The target was a CARD domain-containing protein from Ovalentaria.

Target sequence: MNPFVKRVSEEILIQLLDDLETDGVFNLSEKRAILEGNQITANKARETIDAVRMKGQRACEMMIQRLHNIDPTLSKQLALSPAKGENTQFIKATFIAQLLLSLIQI

Starting antibody Fv: VH: EVQLVESGGGLVQPGGSLKLSCAASGFTFSDHYINWVRQAPGKGLEWVARINNETFYYDTYYADSVKDRFTISRDDSKNTAYLQMNNLKTEDTAVYYCAREKLSSPGYFYYWGQGTLVTVSS VL: QTVVTQEPSLTVSPGGTVTLTCGSSTGAVTGGFFANWVQQKPGQAPRGLIGSTSKRLSGTPARFSGSLLGGKAALTLSGVQPEDEAEYYCLLLGFGEDVFGGGTKLTVL

In silico complex, binder last:
Amino acid sequence: MNPFVKRVSEEILIQLLDDLETDGVFNLSEKRAILEGNQITANKARETIDAVRMKGQRACEMMIQRLHNIDPTLSKQLALSPAKGENTQFIKATFIAQLLLSLIQI
Amino acid sequence: EVQLVESGGGLVQPGGSLKLSCAASGFTFSDHYINWVRQAPGKGLEWVARINNETFYYDTYYADSVKDRFTISRDDSKNTAYLQMNNLKTEDTAVYYCAREKLSSPGYFYYWGQGTLVTVSS
Amino acid sequence: QTVVTQEPSLTVSPGGTVTLTCGSSTGAVTGGFFANWVQQKPGQAPRGLIGSTSKRLSGTPARFSGSLLGGKAALTLSGVQPEDEAEYYCLLLGFGEDVFGGGTKLTVL
């Protein structure tokens, strides 16, 4: 199970989608499709991940940065930041690395 | 005031090496990606390299034209980025700019340095 | 390998409207490319005008607007001024590398 899907609150998810619309990752129609086409928060979170991955690597990086700004505690729990001086290849097995894996190839 | 100052350009022969520096001030350097962009005389802009910040593992990316010859790096404690250029070719002759990229708004190349000239000639 | 294509040159009368386009060899340009528009006047460093497809940067006049149009990024100048004569570069992001277009030379005549 994706730890973002497991842990994100609906309030945080709505804030994240608002920020991604402001950033141009989503237009209003795409944001509304996620929020209104799903009734439970876990499904909204899954569709958010899927839609962001289809937008490409920079969209994924934007999502991670916005999540860090909105909820630094959740961001840390998802292990989004490497420890200073660690080898980044081994750290990329985290949520960030899994998010960057997509059919569109980042 | 936001500033980016490039240095280290000069005249070098083909096959030589140079290291460029980009000294930054007036903003939180560790929150930004740093890009190098070059412009050959009379030509357009060409993206050269990017280094991400700590959040994104300091990952580096290069244009195909410079891959395996150039190395981008940064020292957040000195607010400075670097471009090590090895095995230089005449087609590397250009003004080299550094530009910051804001993480929460990627692609805002609003702040550019004034550039440093690299001339590769026999 | 990704090629970003812009019109080589365009001409517009003062007060007129012109649209510059920016296409990608990879396919349609989406918001995930975070298109940037950069202006450069002779003898000057480049400066950013538009980021994230449509967001005016600080100091960018309101006559500049960015959008997606027909699978391309677009920069529209409405009410063009003589000082808008410059070279305009599109920069497309998104997939690990960033790619500039060849630039559009805008002549105001």

Every structure and outcome described here came from a computer prediction, and none was measured.

The first design changed L to N at position H:103, and predicted binding stayed about the same. (H: and L: mark the antibody's heavy and light chains, each numbered sequentially; target residues have no prefix.) Leucine had only grazed M62 and Q65, while asparagine rested against Q65 and hydrogen-bonded to it. H:R50 also gained a salt bridge to E61. These contacts brought no clear benefit, so the parent sequence was unchanged.

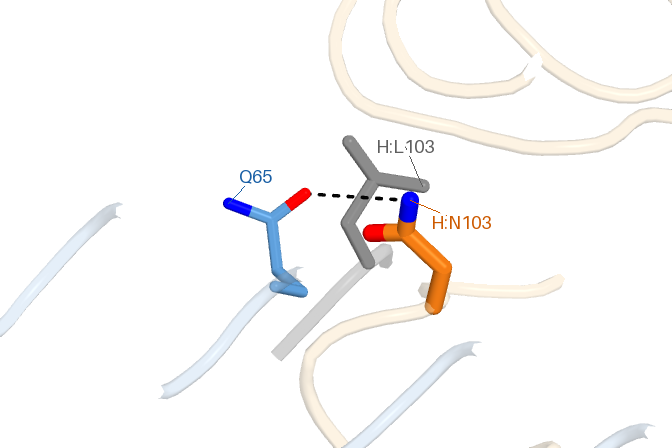
L to N at H:103 beside Q65, with the old side chain gray, the new one orange and target residues blue. Throughout, dashed lines are the polar contacts of just the one model drawn; the text follows the consensus of the predictions, so the two can differ.

With S to D at position H:104, the antibody was expected to be a stronger binder. Serine had lain loosely near D23, M62, Q65, R66 and N69, and aspartate merely brushed M62 and R66. A negative charge near the positive R66 may have helped, although no salt bridge appeared. This design became the parent sequence.

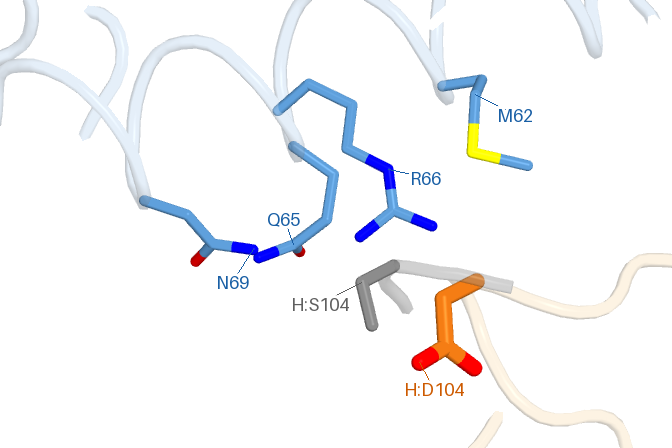
S to D at H:104, with M62, Q65, R66 and N69.

The replacement of E to Y at position H:101 was predicted to weaken binding. Glutamate had formed a salt bridge with R58, whereas tyrosine found no lasting partner. The antibody shifted on the target, and H:P106 came away from M62. Losing the charge pair was the likely cost, and glutamate stayed.

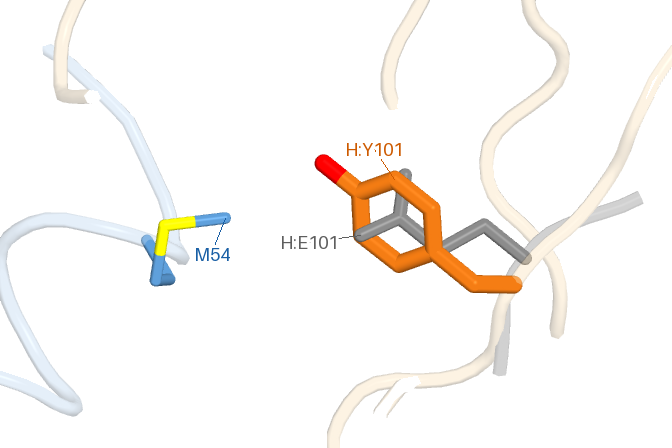
E to Y at H:101, with M54, the old binder overlaid on the new pose.

Changing E to D at position H:54 made little difference to the calculation and was not kept. Glutamate had only just reached P82, so the shorter aspartate probably gave up little by falling out of contact.

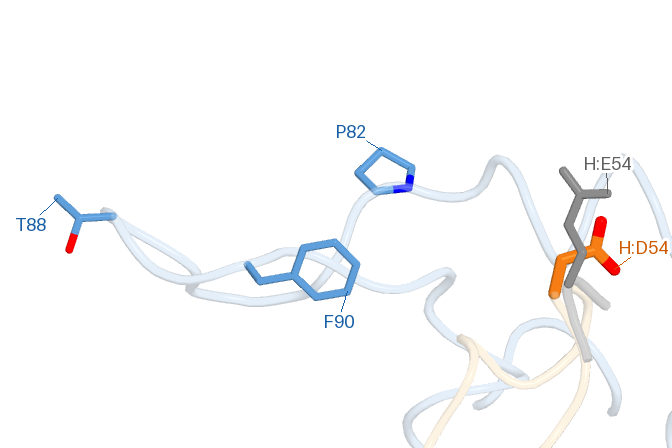
E to D at H:54, with P82, T88 and F90.

Next came Y to I at position H:57, which left predicted binding about level. The ring had lain against K92 and I96, while isoleucine only skimmed Q89. Elsewhere, H:L103 settled against Q65. Either that compensated or the ring's contacts mattered little. The parent sequence kept its tyrosine.

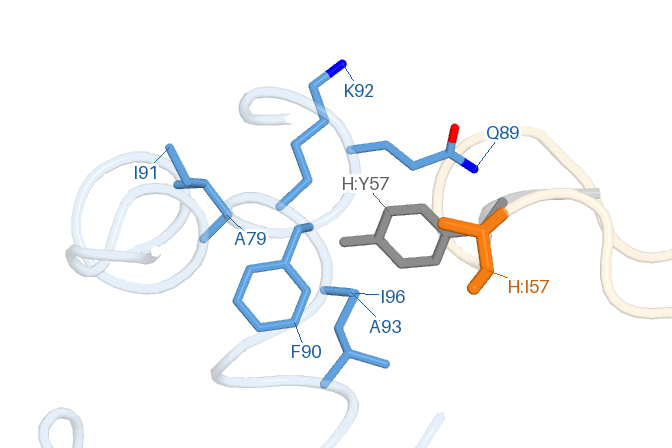
Y to I at H:57, with target residues including Q89, K92 and I96.

A design with F to D at position L:95 was expected to bind about as well as the parent sequence. Phenylalanine had covered K55, G56 and the target's L103. Aspartate instead leaned on Q57 and hydrogen-bonded to its backbone, as the antibody moved and H:R50 stopped packing against R58. This apparently even trade was not adopted.

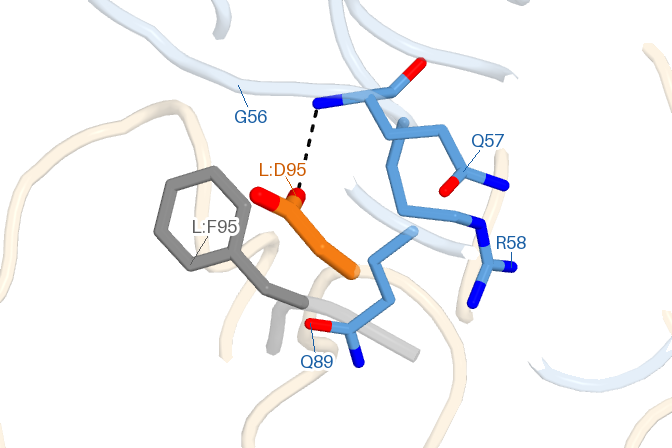
F to D at L:95, with G56, Q57, R58 and Q89, the old binder overlaid on the new pose.

R to S at position H:50 was strongly disfavored by the calculation. Arginine had pressed against R58 despite their shared positive charge. With serine, the antibody could not be placed reliably, leaving no new contacts to interpret. The long arginine, which was retained, may have supported the site in a way that outweighed any repulsion.

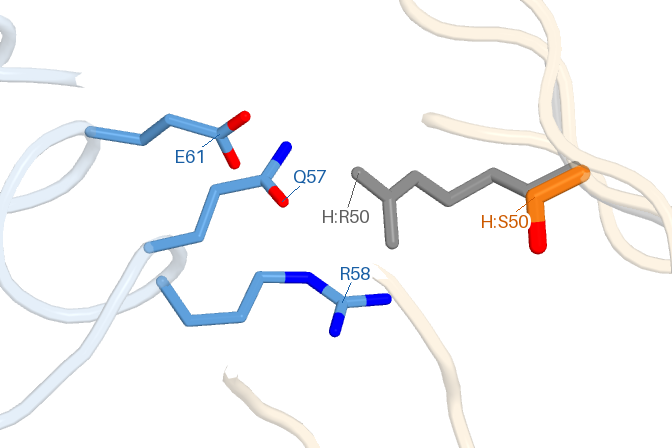
R to S at H:50, overlaid on the earlier pose, with Q57, R58 and E61.

Together, T to Y at position H:55 and G to L at position L:32 were predicted to weaken binding. Threonine had sat at the edge of H68 and P82, while tyrosine lay against I64, H68 and I96 and hydrogen-bonded to S75. Leucine met V25 and K55, where glycine had grazed K55 and A59. However, the antibody shifted and L:F34 lost A59. The added bulk may have disturbed the fit, but neither replacement could be blamed alone, and both were dropped.

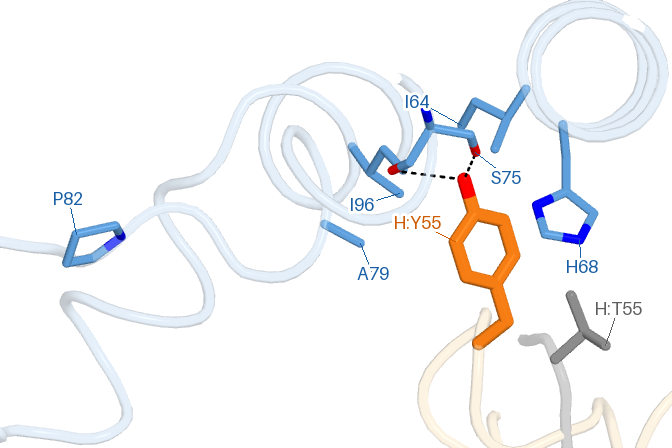
T to Y at H:55, with target residues including I64, H68, S75 and I96.

R to D at position H:50 gave a design expected to be a much weaker binder, and it was set aside. An acid might seem a natural partner for R58, yet exchanging the arginine that lay against it left no trustworthy model of the complex. As with serine, a short side chain apparently could not fill arginine's role.

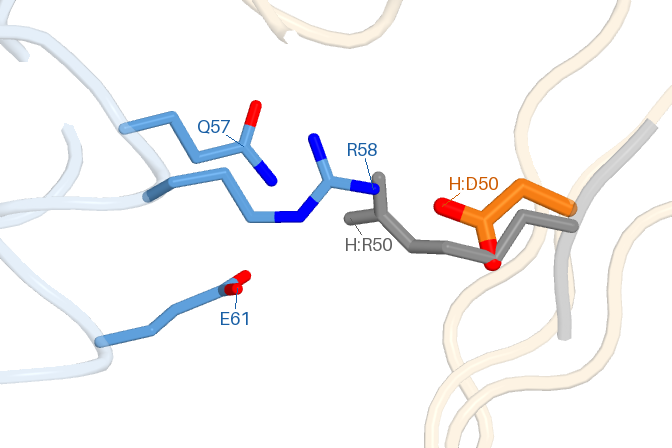
R to D at H:50, overlaid on the earlier pose, with Q57, R58 and E61.

L to W at position L:93 was heavily disfavored by the calculation. Both side chains packed against R58, but with tryptophan present, L:F34 lost R58 and H:P106 lost M62. New contacts from H:L103 to E61 and M62, and a hydrogen bond from H:D104 to N69, did not make up for it. The large ring probably crowded the space around R58, so leucine remained.

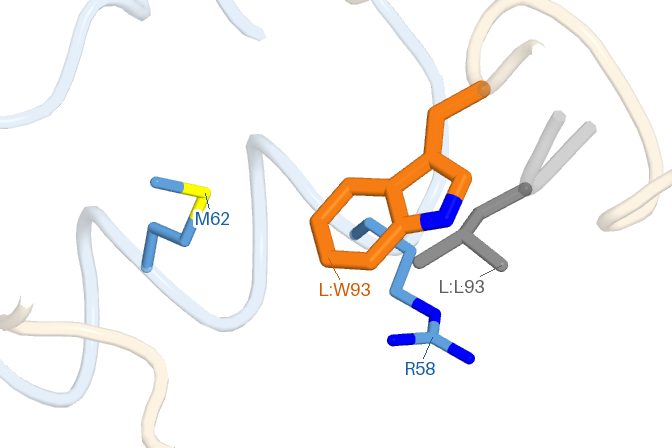
L to W at L:93, with R58 and M62.

Pairing F to R at position H:56 with T to W at position L:30 was predicted to weaken binding greatly. Arginine kept phenylalanine's contact with I64 but traded E61 for Q65, where it made a hydrogen bond. Tryptophan rested on K55, which threonine had hardly reached. Meanwhile, L:F34 lost R58 and A59, and L:F33 picked up both, along with V25. Either replacement could have caused the decline, and neither was kept.

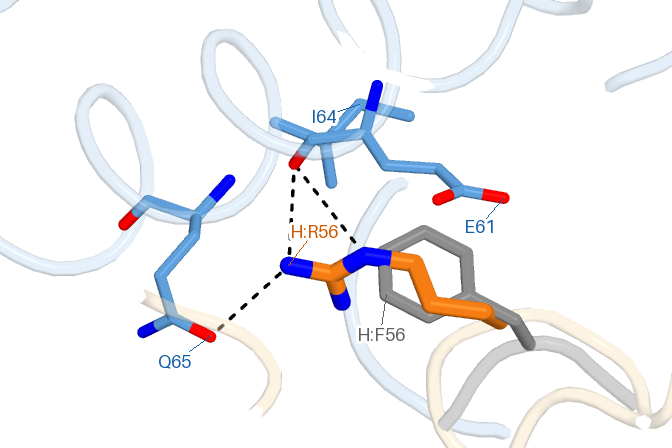
F to R at H:56, with E61, I64 and Q65.

The design combining G to S at position L:31 and F to Q at position L:95 was expected to be a weaker binder. Serine hydrogen-bonded to K55, where glycine had brushed G24. Glutamine gave up the ring's packing and only skirted Q57 and the target's L103. As the antibody moved, H:L103, H:D104 and H:Y108 gained contacts, while H:R50 lost its packing with R58 and H:P106 left M62. The two effects could not be separated, and the parent sequence stood.

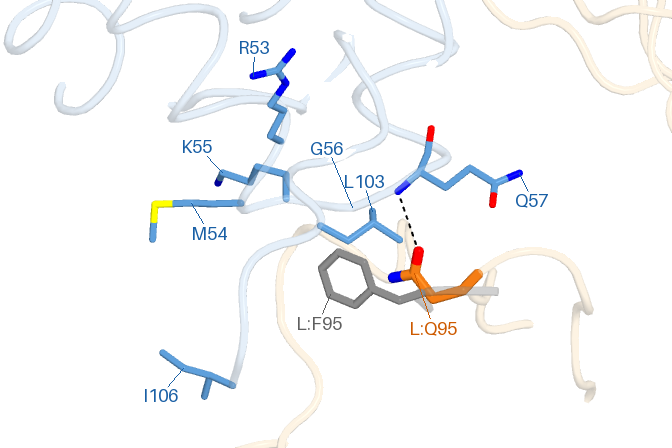
F to Q at L:95, with target residues including K55, G56, Q57 and L103.

N to S at position H:53, made alongside T to L at position H:55, was favored by the calculation. Neither residue at H:53 held a steady contact. Leucine, however, nestled against I64, Q65 and H68, where threonine had made only glancing contact with H68 and P82. H:L103 also gained E61, M62 and Q65, while H:P106 lost M62. Better nonpolar packing along this helix was a plausible reason, though the credit belonged to the pair. Both entered the parent sequence.

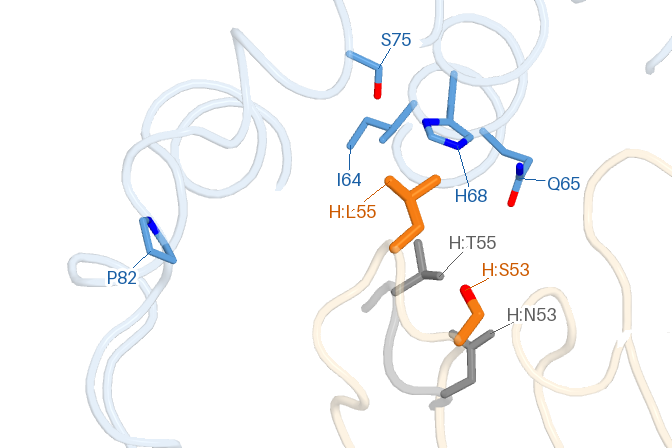
T to L at H:55 and N to S at H:53, with I64, Q65, H68, S75 and P82.

After Y to F at position H:108, predicted binding was essentially unchanged. Both rings lay on M62, and phenylalanine also reached R58, but H:L103 lost E61 and M62 and H:D104 lost R66. The hydroxyl seemed dispensable, yet removing it offered no advantage, and tyrosine stayed.

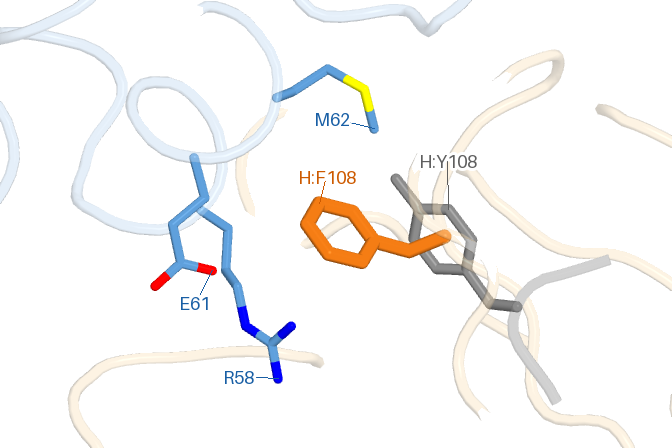
Y to F at H:108, with R58, E61 and M62, the old binder overlaid on the new pose.

A design carrying R to Q at position H:50 and F to V at position L:34 was sharply disfavored by the calculation. Glutamine replaced the like-charge pairing with a hydrogen bond to R58. Valine scarcely reached R58 and M62, whereas phenylalanine had spanned V25, R58, A59 and M62. H:F56 and H:Y108 gained contacts, and H:L103 lost M62. Losing the ring, the arginine or both could explain the result, and the pair was discarded.

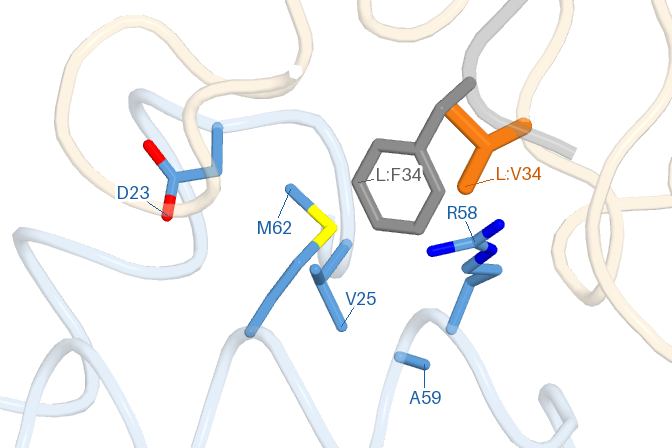
F to V at L:34, with D23, V25, R58, A59 and M62.

G to S at position L:32 was predicted to strengthen binding. Glycine had hovered near K55 and R58, while serine sat against K55 and hydrogen-bonded to its backbone. Hydrogen bonds also appeared from the H:S105 backbone to D23 and from L:S52 to the D23 backbone. A small polar side chain seemed to secure this edge without crowding it, and it joined the parent sequence.

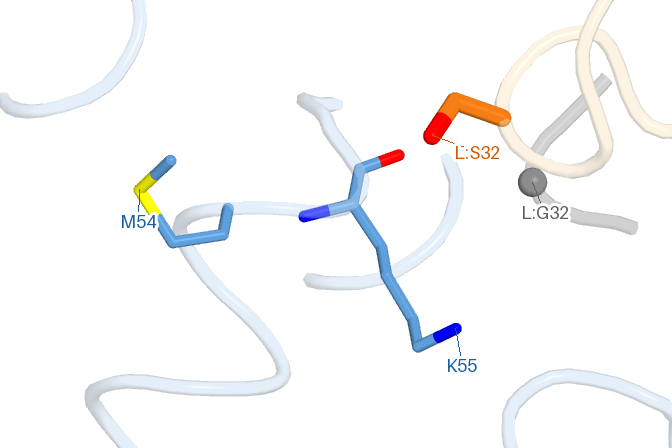
G to S at L:32, with M54 and K55.

S to D at position H:105 was neither favored nor disfavored by the calculation. Serine's backbone hydrogen bond to D23 disappeared, aspartate found no stable partner, and L:S32 lost its bond to K55. In possible compensation, H:R50 packed against R58 and formed a salt bridge with E61, and H:Y61 met Q57. Serine was retained.

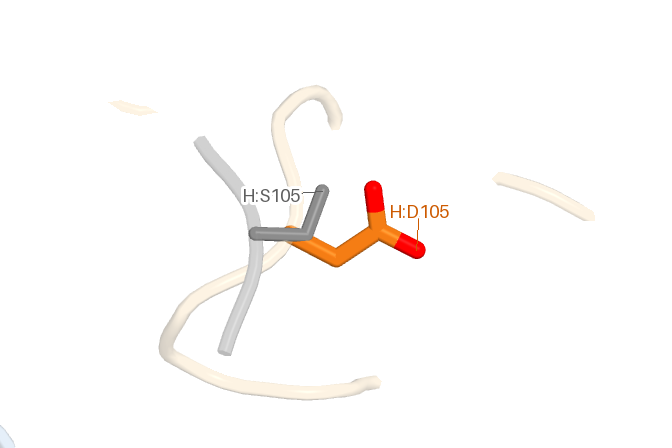
S to D at H:105, the old binder overlaid on the new pose.

The best design overall carried S to D at H:104, N to S at H:53, T to L at H:55 and G to S at L:32. It was expected to be a much stronger binder than the starting antibody, although its interface was modelled with only moderate confidence.

Final sequence: VH: EVQLVESGGGLVQPGGSLKLSCAASGFTFSDHYINWVRQAPGKGLEWVARINSELFYYDTYYADSVKDRFTISRDDSKNTAYLQMNNLKTEDTAVYYCAREKLDSPGYFYYWGQGTLVTVSS VL: QTVVTQEPSLTVSPGGTVTLTCGSSTGAVTGSFFANWVQQKPGQAPRGLIGSTSKRLSGTPARFSGSLLGGKAALTLSGVQPEDEAEYYCLLLGFGEDVFGGGTKLTVL

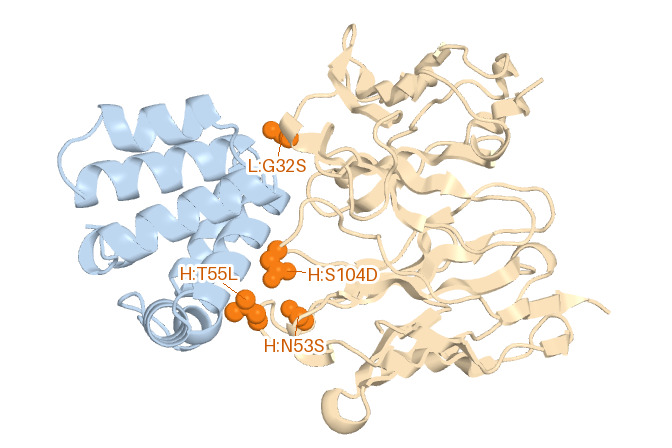
The whole final complex, with the target pale blue, the binder pale orange and side chains that differ from the start as orange spheres.

The predictions favored a binder built around the target helix bearing R58, E61 and M62. The acids H:E101 and L:D98 paired with R58, while leucine at L:93 and an aromatic ring at L:34 packed against it. The rings of H:Y33, H:F56 and H:Y108 covered E61, I64 and M62, and leucines at H:55 and H:103 extended the packing to Q65 and H68. At the edges, the calculation preferred small polar residues: aspartate at H:104 near R66 and N69, and serine at L:32 beside K55.

The predictions also favored keeping arginine at H:50, despite its apparent charge conflict with R58. They argued against tyrosine at H:101 and tryptophan at L:93, and, less certainly because the replacements came in pairs, against removing the rings at L:34 and H:56 or combining tyrosine at H:55 with leucine at L:32. Extra contacts alone did not ensure stronger predicted binding, especially when the arrangement around R58 was disturbed.